User: How does this 65-residue minibinder sit on its target, the invasion associated locus B family protein from Pluralibacter gergoviae?

Starting design: KKVEIKSKDGKSYYLYDEGIEAKSGSMKYVAVNKDDGSKKTIYITFSELRKMSEEEKLEYVRDRL

Target: MPQWQYVLSALLIAAGTLLTTAQGASHEHWSIAQARERPLQIESWVLDCTGAQQPCQVFQELTRTDTGRRALLVKFVPSGMKKVRMIVGTPLGVNLENGVAFTPDHNLLPTVLPFSGCLHEGCLAEANIDGARAVEGLTSMDIRYLQGQTPVNFSLNLKGLSAALTMAQRHFERHASGTEQ

The predicted pose of the binder on its target:
């Protein structure tokens, strides 16, 4: 088995009778307006702009098929001019002192994200990145953490991420009317 | 996966990612000298990695070649 049996979060285009229009929307002419009505699936990534008072989010979630619990969440949220918050969610039981290591496909030496806290559904590690440009041109990344004494590694496909995140960031920047951090 | 890296004295190595060493909470790398095949093992803890810039990480590795 490649890693474990994982399923993308199923909020999208899965089975509704009206989801035929969503497939057409993901064809090559999807828009922020469509993402504001329902989350859009863009390759392996979800673009969700449905939160009325929240910026768009771009995320991928993997769940264990045997338990339905989170194995990995990777989420990007525009947070300022040319600023994006990267959030990695893990299961519970991870080594909090270590953090989460991520390695883009062009590097061998990882960036380590410290854990910020744990909730019922798992633990979160966070960092700011330099906007959508930070993921431009990337095709994959490795995400690694320790669960107990067990190393865990995911290789994520980044197709669609740069496009979705660029759109989300432009939307944020157009609507940021004097709020700046 | 491997990348090529040079030591400060100009020797060339392949640097291999060997994953996480769980007991120490480190990333493990093996550097193989391209000329004679000799090997060096390099450990970098997650704590050390968090404190280093990308340039400092590369220098850390090069200092141990």
């Amino acid at each position: 088995m490649p890693q474990w049996q994982y399923v993308l979060s199923a909020l999208l285009i899965a089975a509704g009778t009206l989801l035929t229009t969503a497939q057409g929307a993901s064809h090559e002419h999807w828009s922020i307006a469509q993402a504001r009505e329902r989350p859009l699936q863009i390759e392996s990534w979800v673009l969700d702009c449905t939160g009325a008072q929240q910026p768009c989010q771009v995320f991928q979630e993997l769940t264990r098929t045997d338990t339905g619990r989170r194995a990995l969440l990777v989420k990007f949220v525009p947070s300022g001019m040319k600023k994006v918050r990267m959030i990695v969610g893990t299961p519970l039981g991870v080594n909090l002192e270590n953090g989460v290591a991520f390695t883009p496909d062009h590097n061998l030496l990882p960036t380590v994200l410290p854990f910020s806290g744990c909730l019922h559904e798992g633990c979160l590690a966070e960092a700011n990145i330099d906007g959508a440009r930070a993921v431009e041109g990337l095709t994959s990344m490795d995400i690694r953490y320790l669960q107990g004494q067990t190393p865990v590694n995911f290789s994520l496909n980044l197709k669609g991420l740069s496009a979705a995140l660029t759109m989300a960031q432009r939307h944020f920047e157009r609507h940021a009317s004097g709020t700046e951090q | 996966k491997k990348v090529e890296i040079k030591s400060k004295d100009g020797k060339s190595y392949y640097l291999y990612d060997e994953g996480i060493e769980a007991k120490s909470g480190s990333m493990k790398y093996v550097a193989v000298n391209k000329d004679d095949g000799s090997k060096k093992t390099i450990y970098i803890t997650f704590s050390e990695l968090r404190k280093m810039s990308e340039e400092e990480k590369l220098e850390y590795v090069r200092d141990r070649l």

Expert: It covers a target loop and the neighboring strands. Binder K1, V3, L15, D17 and Y29 gather around the target's L108, while binder Y29, K57, L58 and V61 meet L109. From the binder's sheet, D17, I20 and M27 engage target R144. From its first helix, F46, L49 and R50 surround target V112.

These structures and all the outcomes come from computational prediction, with no measurement of binding behind them.

User: Each round is compared with the incumbent, the best design so far. What does F46->M + E54->M + K57->E do?

Expert: It ranks far lower than the starting design. F46 originally rests against target N98, G99, A101 and V112, and K57 hydrogen-bonds to the backbone of target P110. The variant docks elsewhere: M46 meets target A163, T166 and M167, M54 meets R174 and T179, and E57 forms salt bridges with R170 and R174.

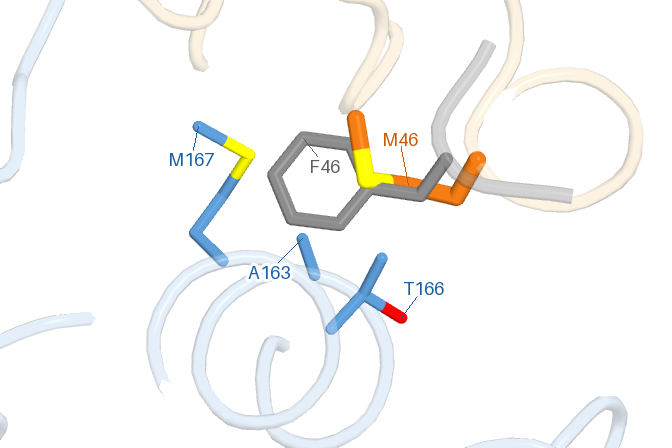
F46->M near target A163, T166 and M167, with the old binder overlaid on the new pose; close-ups show old side chains in gray, new ones in orange and target residues in blue. The close-ups each come from a single predicted structure, whose polar contacts are dashed; the text goes by what most predictions agree on, which may be fewer bonds.

User: What about I20->L + Y29->L?

Expert: The modelled interaction gets much weaker. L20 keeps isoleucine's target partners, R144, L146 and P151. On the third strand, L29 still reaches target L109 but loses tyrosine's packing and backbone hydrogen bond with L108. That suggests leucine is too short here, though the two substitutions are not separated.

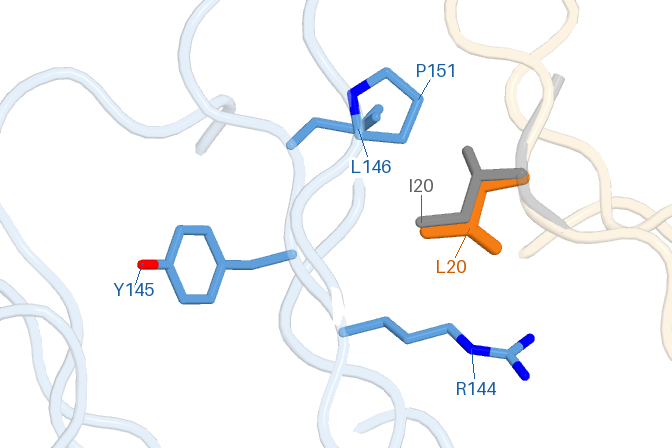
I20->L beside target R144, Y145, L146 and P151.

User: And D17->A + I20->A + M27->I?

Expert: This is a far poorer predicted binder, with no reliable placement on the target. All three original residues contact target R144, D17 through a salt bridge. Removing that charge while trimming the nearby hydrophobic surface plausibly leaves the sheet too little to hold.

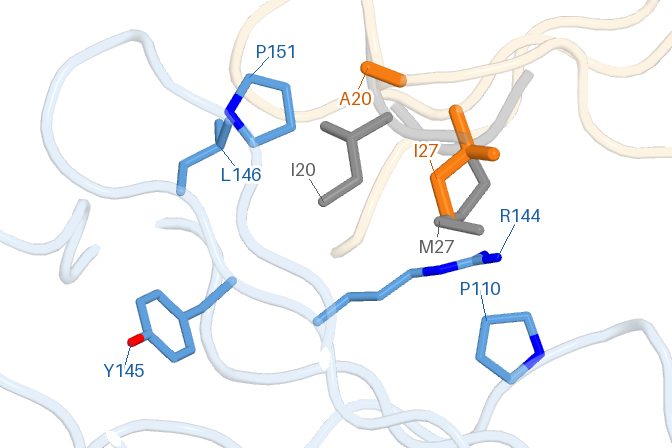
I20->A + M27->I, superimposed on the earlier pose, near target P110, R144, L146 and P151.

User: How does M27->Y + Y29->M fare?

Expert: It falls far below the incumbent. Y27 keeps methionine's contact with target P110 and hydrogen-bonds to R144. M29, however, touches only target L109, giving up L108, and binder F46 slips off target G99. The new hydrogen bond does not appear to compensate.

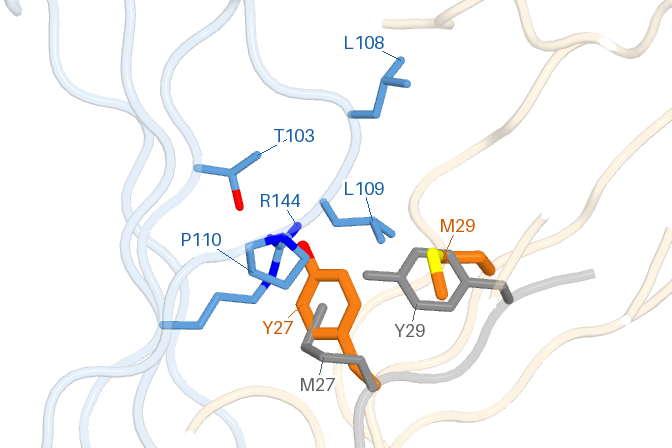
M27->Y + Y29->M among target L108, L109, P110 and R144.

User: What happens with M27->Y + T45->K?

Expert: The ranking again drops sharply, and the binder's position is too uncertain to read contacts. T45, on the fourth strand, has no consistent target partner to lose. Tyrosine at 27 is shared with the previous round and so comes under suspicion, but the added lysine could also matter.

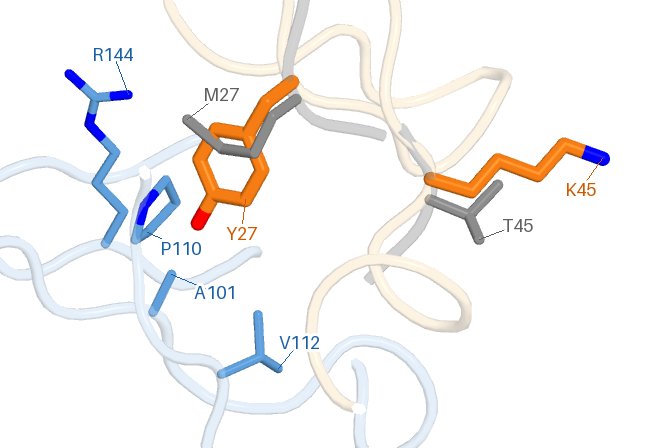
M27->Y + T45->K with target A101, P110, V112 and R144.

User: What about K1->M + I20->L?

Expert: The predicted interaction gets weaker. K1 lies against target L108, whereas M1 finds no lasting contact. L20 retains its target neighbors and adds Y145, and binder F46 picks up target V100. Touching more residues is not enough, and the starting design remains the incumbent.

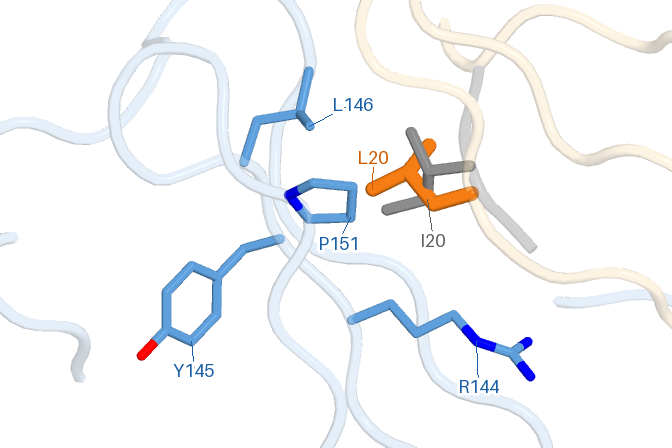
I20->L with target R144, Y145, L146 and P151.

User: How about I20->V + M27->F + R50->M?

Expert: That ranks higher, and all three substitutions carry forward in a new incumbent. The smaller V20 keeps only target P151. F27 holds target P110 and R144 and also reaches A101. M50 gives up arginine's hydrogen bonds to the target backbone at E97 and N98 but stays against V112 and P114. Meanwhile binder F46 trades target G99 for Y145 and L146.

A phenyl ring suits alanine, proline and the flat end of arginine, and methionine suits a nonpolar patch. Improved hydrophobic fit is therefore a reasonable reading, though no single substitution can take the credit.

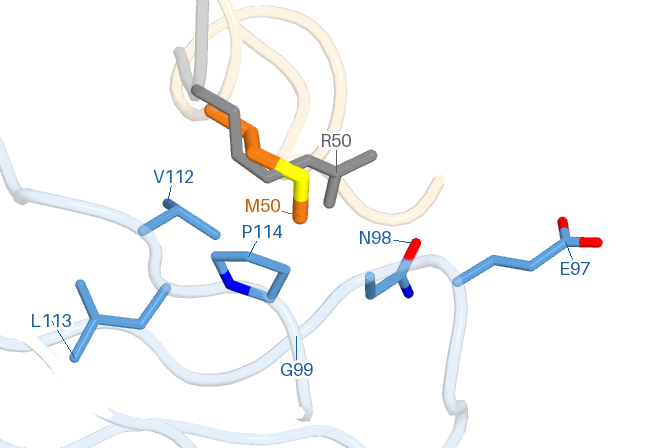
R50->M near target E97, N98, V112 and P114.

User: From that incumbent, what does K1->R + I5->S + F46->Q do?

Expert: It makes a much poorer predicted binder. K1, which in this incumbent forms a salt bridge with target D142, becomes an arginine bonded to the backbone of target N107. S5 loses a glancing contact with target L108. Q46 hydrogen-bonds to the target backbone at N98 and G99 but abandons A101, Y145 and L146. A polar amide probably cannot replace the ring's broad packing.

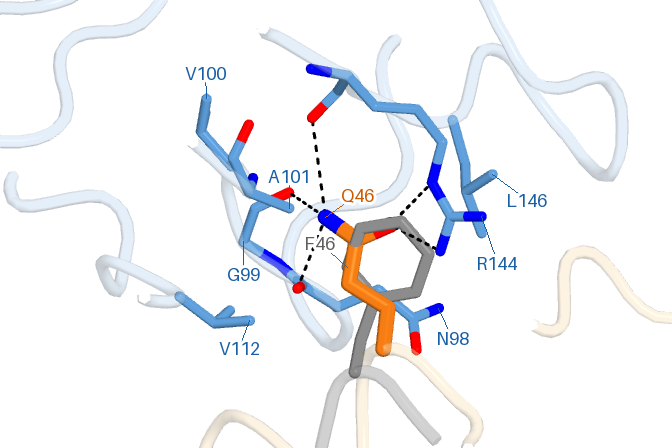
F46->Q among target N98, G99, A101, V112 and L146.

User: And Y29->N + L49->F?

Expert: The design ranks far lower, and no dependable complex emerges. In the incumbent, Y29 leans on target L109, and L49 fits against P110 and V112. Asparagine may cover too little, or phenylalanine may crowd the helix face, but there are no new contacts to decide between these ideas.

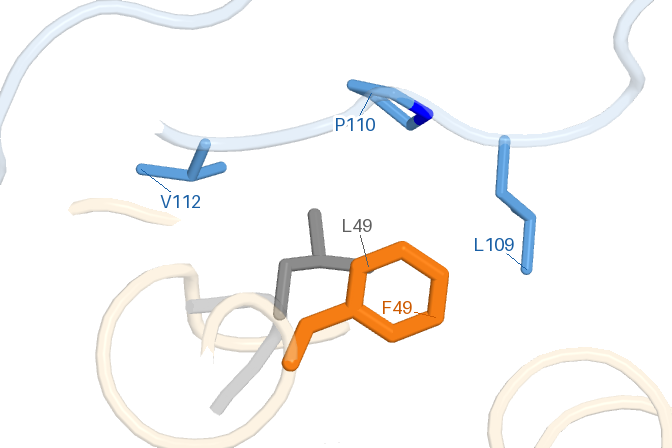
L49->F, placed on the earlier pose, beside target L109, P110 and V112.

User: What comes of V20->W + F27->V + Y29->V?

Expert: The modelled interaction weakens greatly, leaving the docking unresolved. Short valines replace the rings that cover target A101, P110, R144 and L109, while a bulky tryptophan replaces the valine at target P151. Aromatic bulk apparently cannot simply be moved from the third strand to the second.

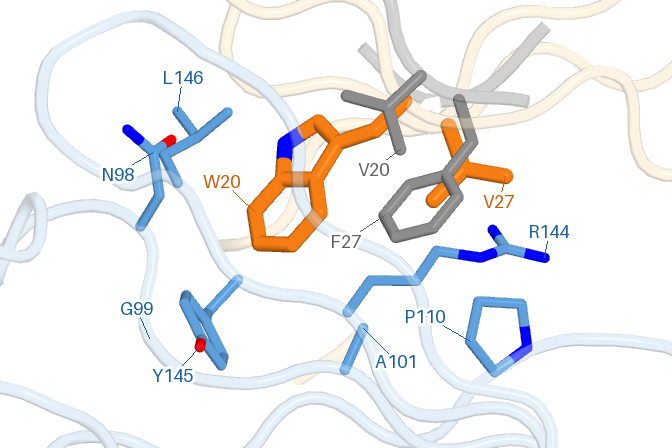
V20->W + F27->V near target A101, P110, R144 and L146.

User: How does F27->H + F46->I + V61->L compare?

Expert: It lands well below the incumbent, in a different pose. H27 and L61 have no stable partners, whereas F27 meets target A101, P110 and R144 and V61 meets L109. I46 leaves the patch around target V112 for I129. Replacing both phenylalanines may remove what fixes the binder's orientation.

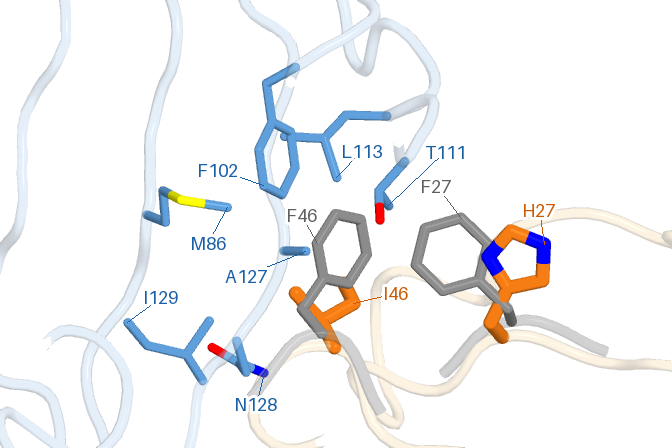
F46->I + F27->H, with the old binder overlaid on the new pose, near target F102, T111, L113 and I129.

User: What about G19->S + V20->F + M50->R?

Expert: This one ranks lower. S19 loses glycine's faint touch on target R144, while F20 spreads beyond P151 to R144, Y145 and L146. R50 regains a hydrogen bond to the backbone of target E97 but lacks methionine's contact with P114. Binder F46 also loses target Y145, so the larger residue at 20 may be competing for the same surface.

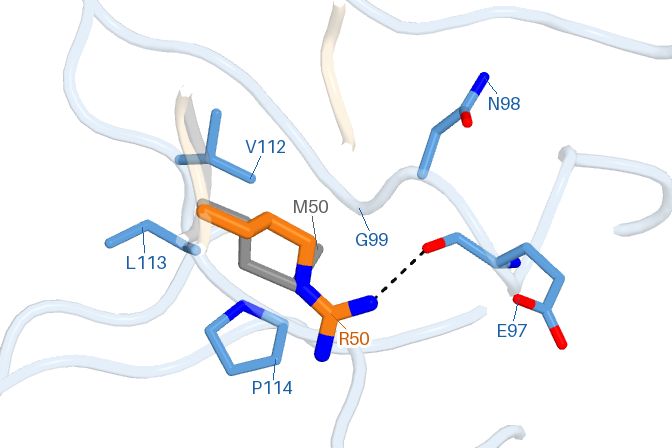
M50->R beside target E97, N98, V112 and P114.

User: And K1->E + L15->M + F46->L?

Expert: Predicted binding is far weaker, with no trustworthy arrangement of the chains. E1 puts a negative charge where lysine pairs with target D142, M15 alters a contact with target L108, and L46 removes the ring beside target A101 and V112. Any of these could contribute.

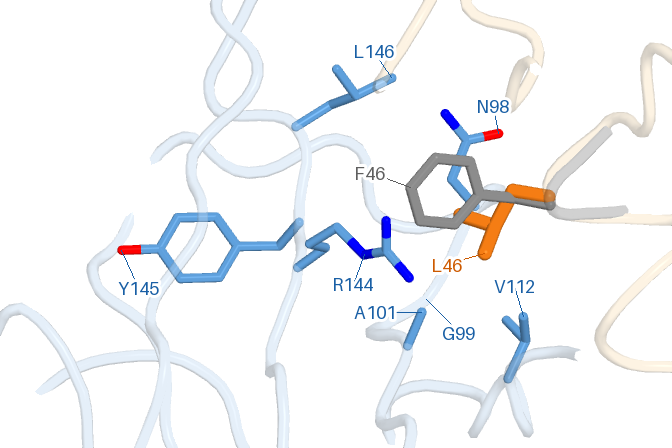
F46->L, superimposed on the earlier pose, among target N98, A101, V112, Y145 and L146.

User: What does K1->E + F46->M + K57->R give?

Expert: It gives another much poorer predicted binder whose placement is uncertain. Besides repeating the charge reversal and the loss of the ring, it replaces K57, which lies along target L109 and bonds to the backbone of P110. Arginine keeps the charge but may not reproduce that geometry.

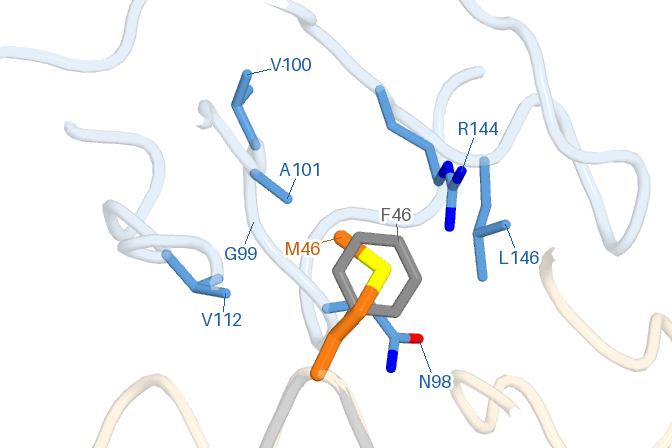
F46->M with target N98, A101, V112 and L146.

User: How about I5->L + F46->M?

Expert: The ranking falls steeply. Position 5 loses only a marginal contact with target L108. M46 keeps target N98, A101 and V112 and adds V100, but no longer reaches Y145 or L146. This points toward a need for phenylalanine's broad, rigid ring, although L5 could also disturb the binder's own sheet.

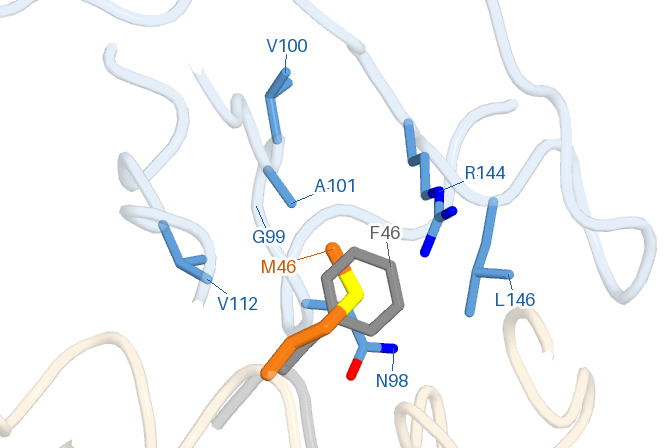
F46->M among target N98, V100, A101, V112 and L146.

User: What happens with V3->W + F27->D?

Expert: The computed interaction becomes much weaker. W3 extends from target L108 to H106 and N107, and binder E54 and K57 gain hydrogen bonds to target T111. D27 forms a salt bridge with target R144, but binder D17 loses its own, and the ring's packing on target A101 and P110 disappears. The variant seems to swap one salt bridge for another while surrendering hydrophobic cover.

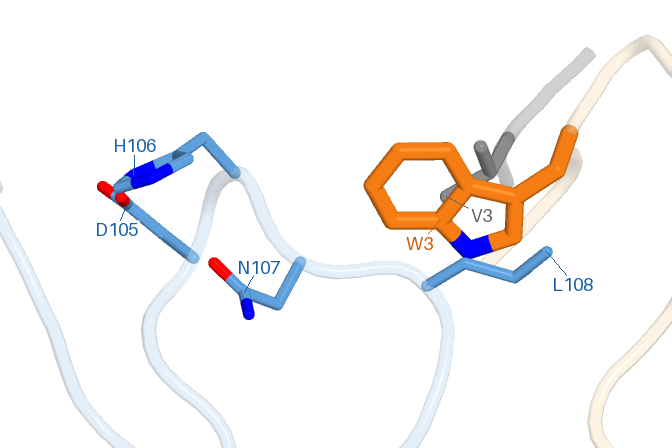
V3->W beside target D105, H106, N107 and L108.

User: And D17->E + G25->A?

Expert: This is a better predicted binder, and it becomes the incumbent. D17 pairs with target R144 but sits close to the negatively charged target D142. The longer E17 keeps the bridge without that close approach, which probably eases repulsion. A25 brushes target N98 as well as L146. Binder K1 leaves target D142 to lie on L108 and hydrogen-bond to the backbone of D105 and N107, while binder F46 loses target Y145. The gain belongs to the pair, since neither substitution appears alone.

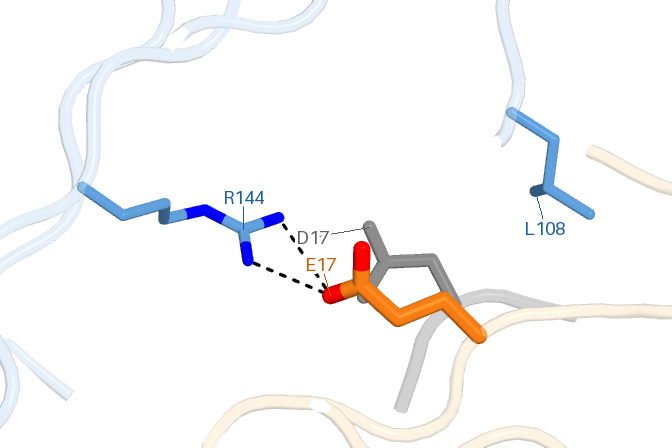
D17->E near target L108 and R144.

User: Which design comes out best overall?

Expert: The current incumbent, which ranks higher than the start and has a confidently predicted interface. It carries D17->E + I20->V + G25->A + M27->F + R50->M.

Final design: KKVEIKSKDGKSYYLYEEGVEAKSASFKYVAVNKDDGSKKTIYITFSELMKMSEEEKLEYVRDRL

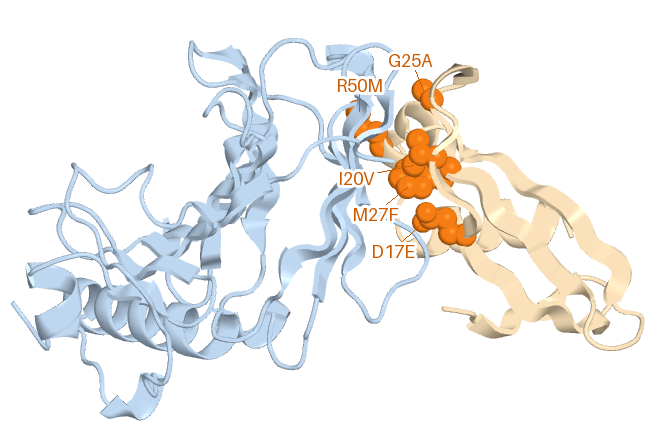
The whole final complex, with the target in pale blue, the binder in pale orange and the side chains that differ from the start as orange spheres.

User: So what does this target want from a binder?

Expert: The predictions favor a hydrophobic center with polar contacts around it, bearing in mind that every round combines substitutions. Binder F27 and F46 cover the target surface around A101, P110, V112 and R144, supported by nonpolar L49 and M50. Binder V3, L15, Y29 and V61 enclose the target loop's L108 and L109. Small side chains, valine at 20 and alanine at 25, accompany the higher rankings.

Around that center, the models favor glutamate at binder position 17, pairing with target R144 while staying clear of D142. Binder K1 and K57 reach the target loop's backbone, and E54 hydrogen-bonds to target T111.

They disfavor replacing F46 or Y29, since every variant that does so ranks far lower. Variants with polar or beta-branched residues at 27, or large rings at 20, also fall behind. Above all, the predictions argue against giving up aromatic packing in exchange for a new hydrogen bond or salt bridge.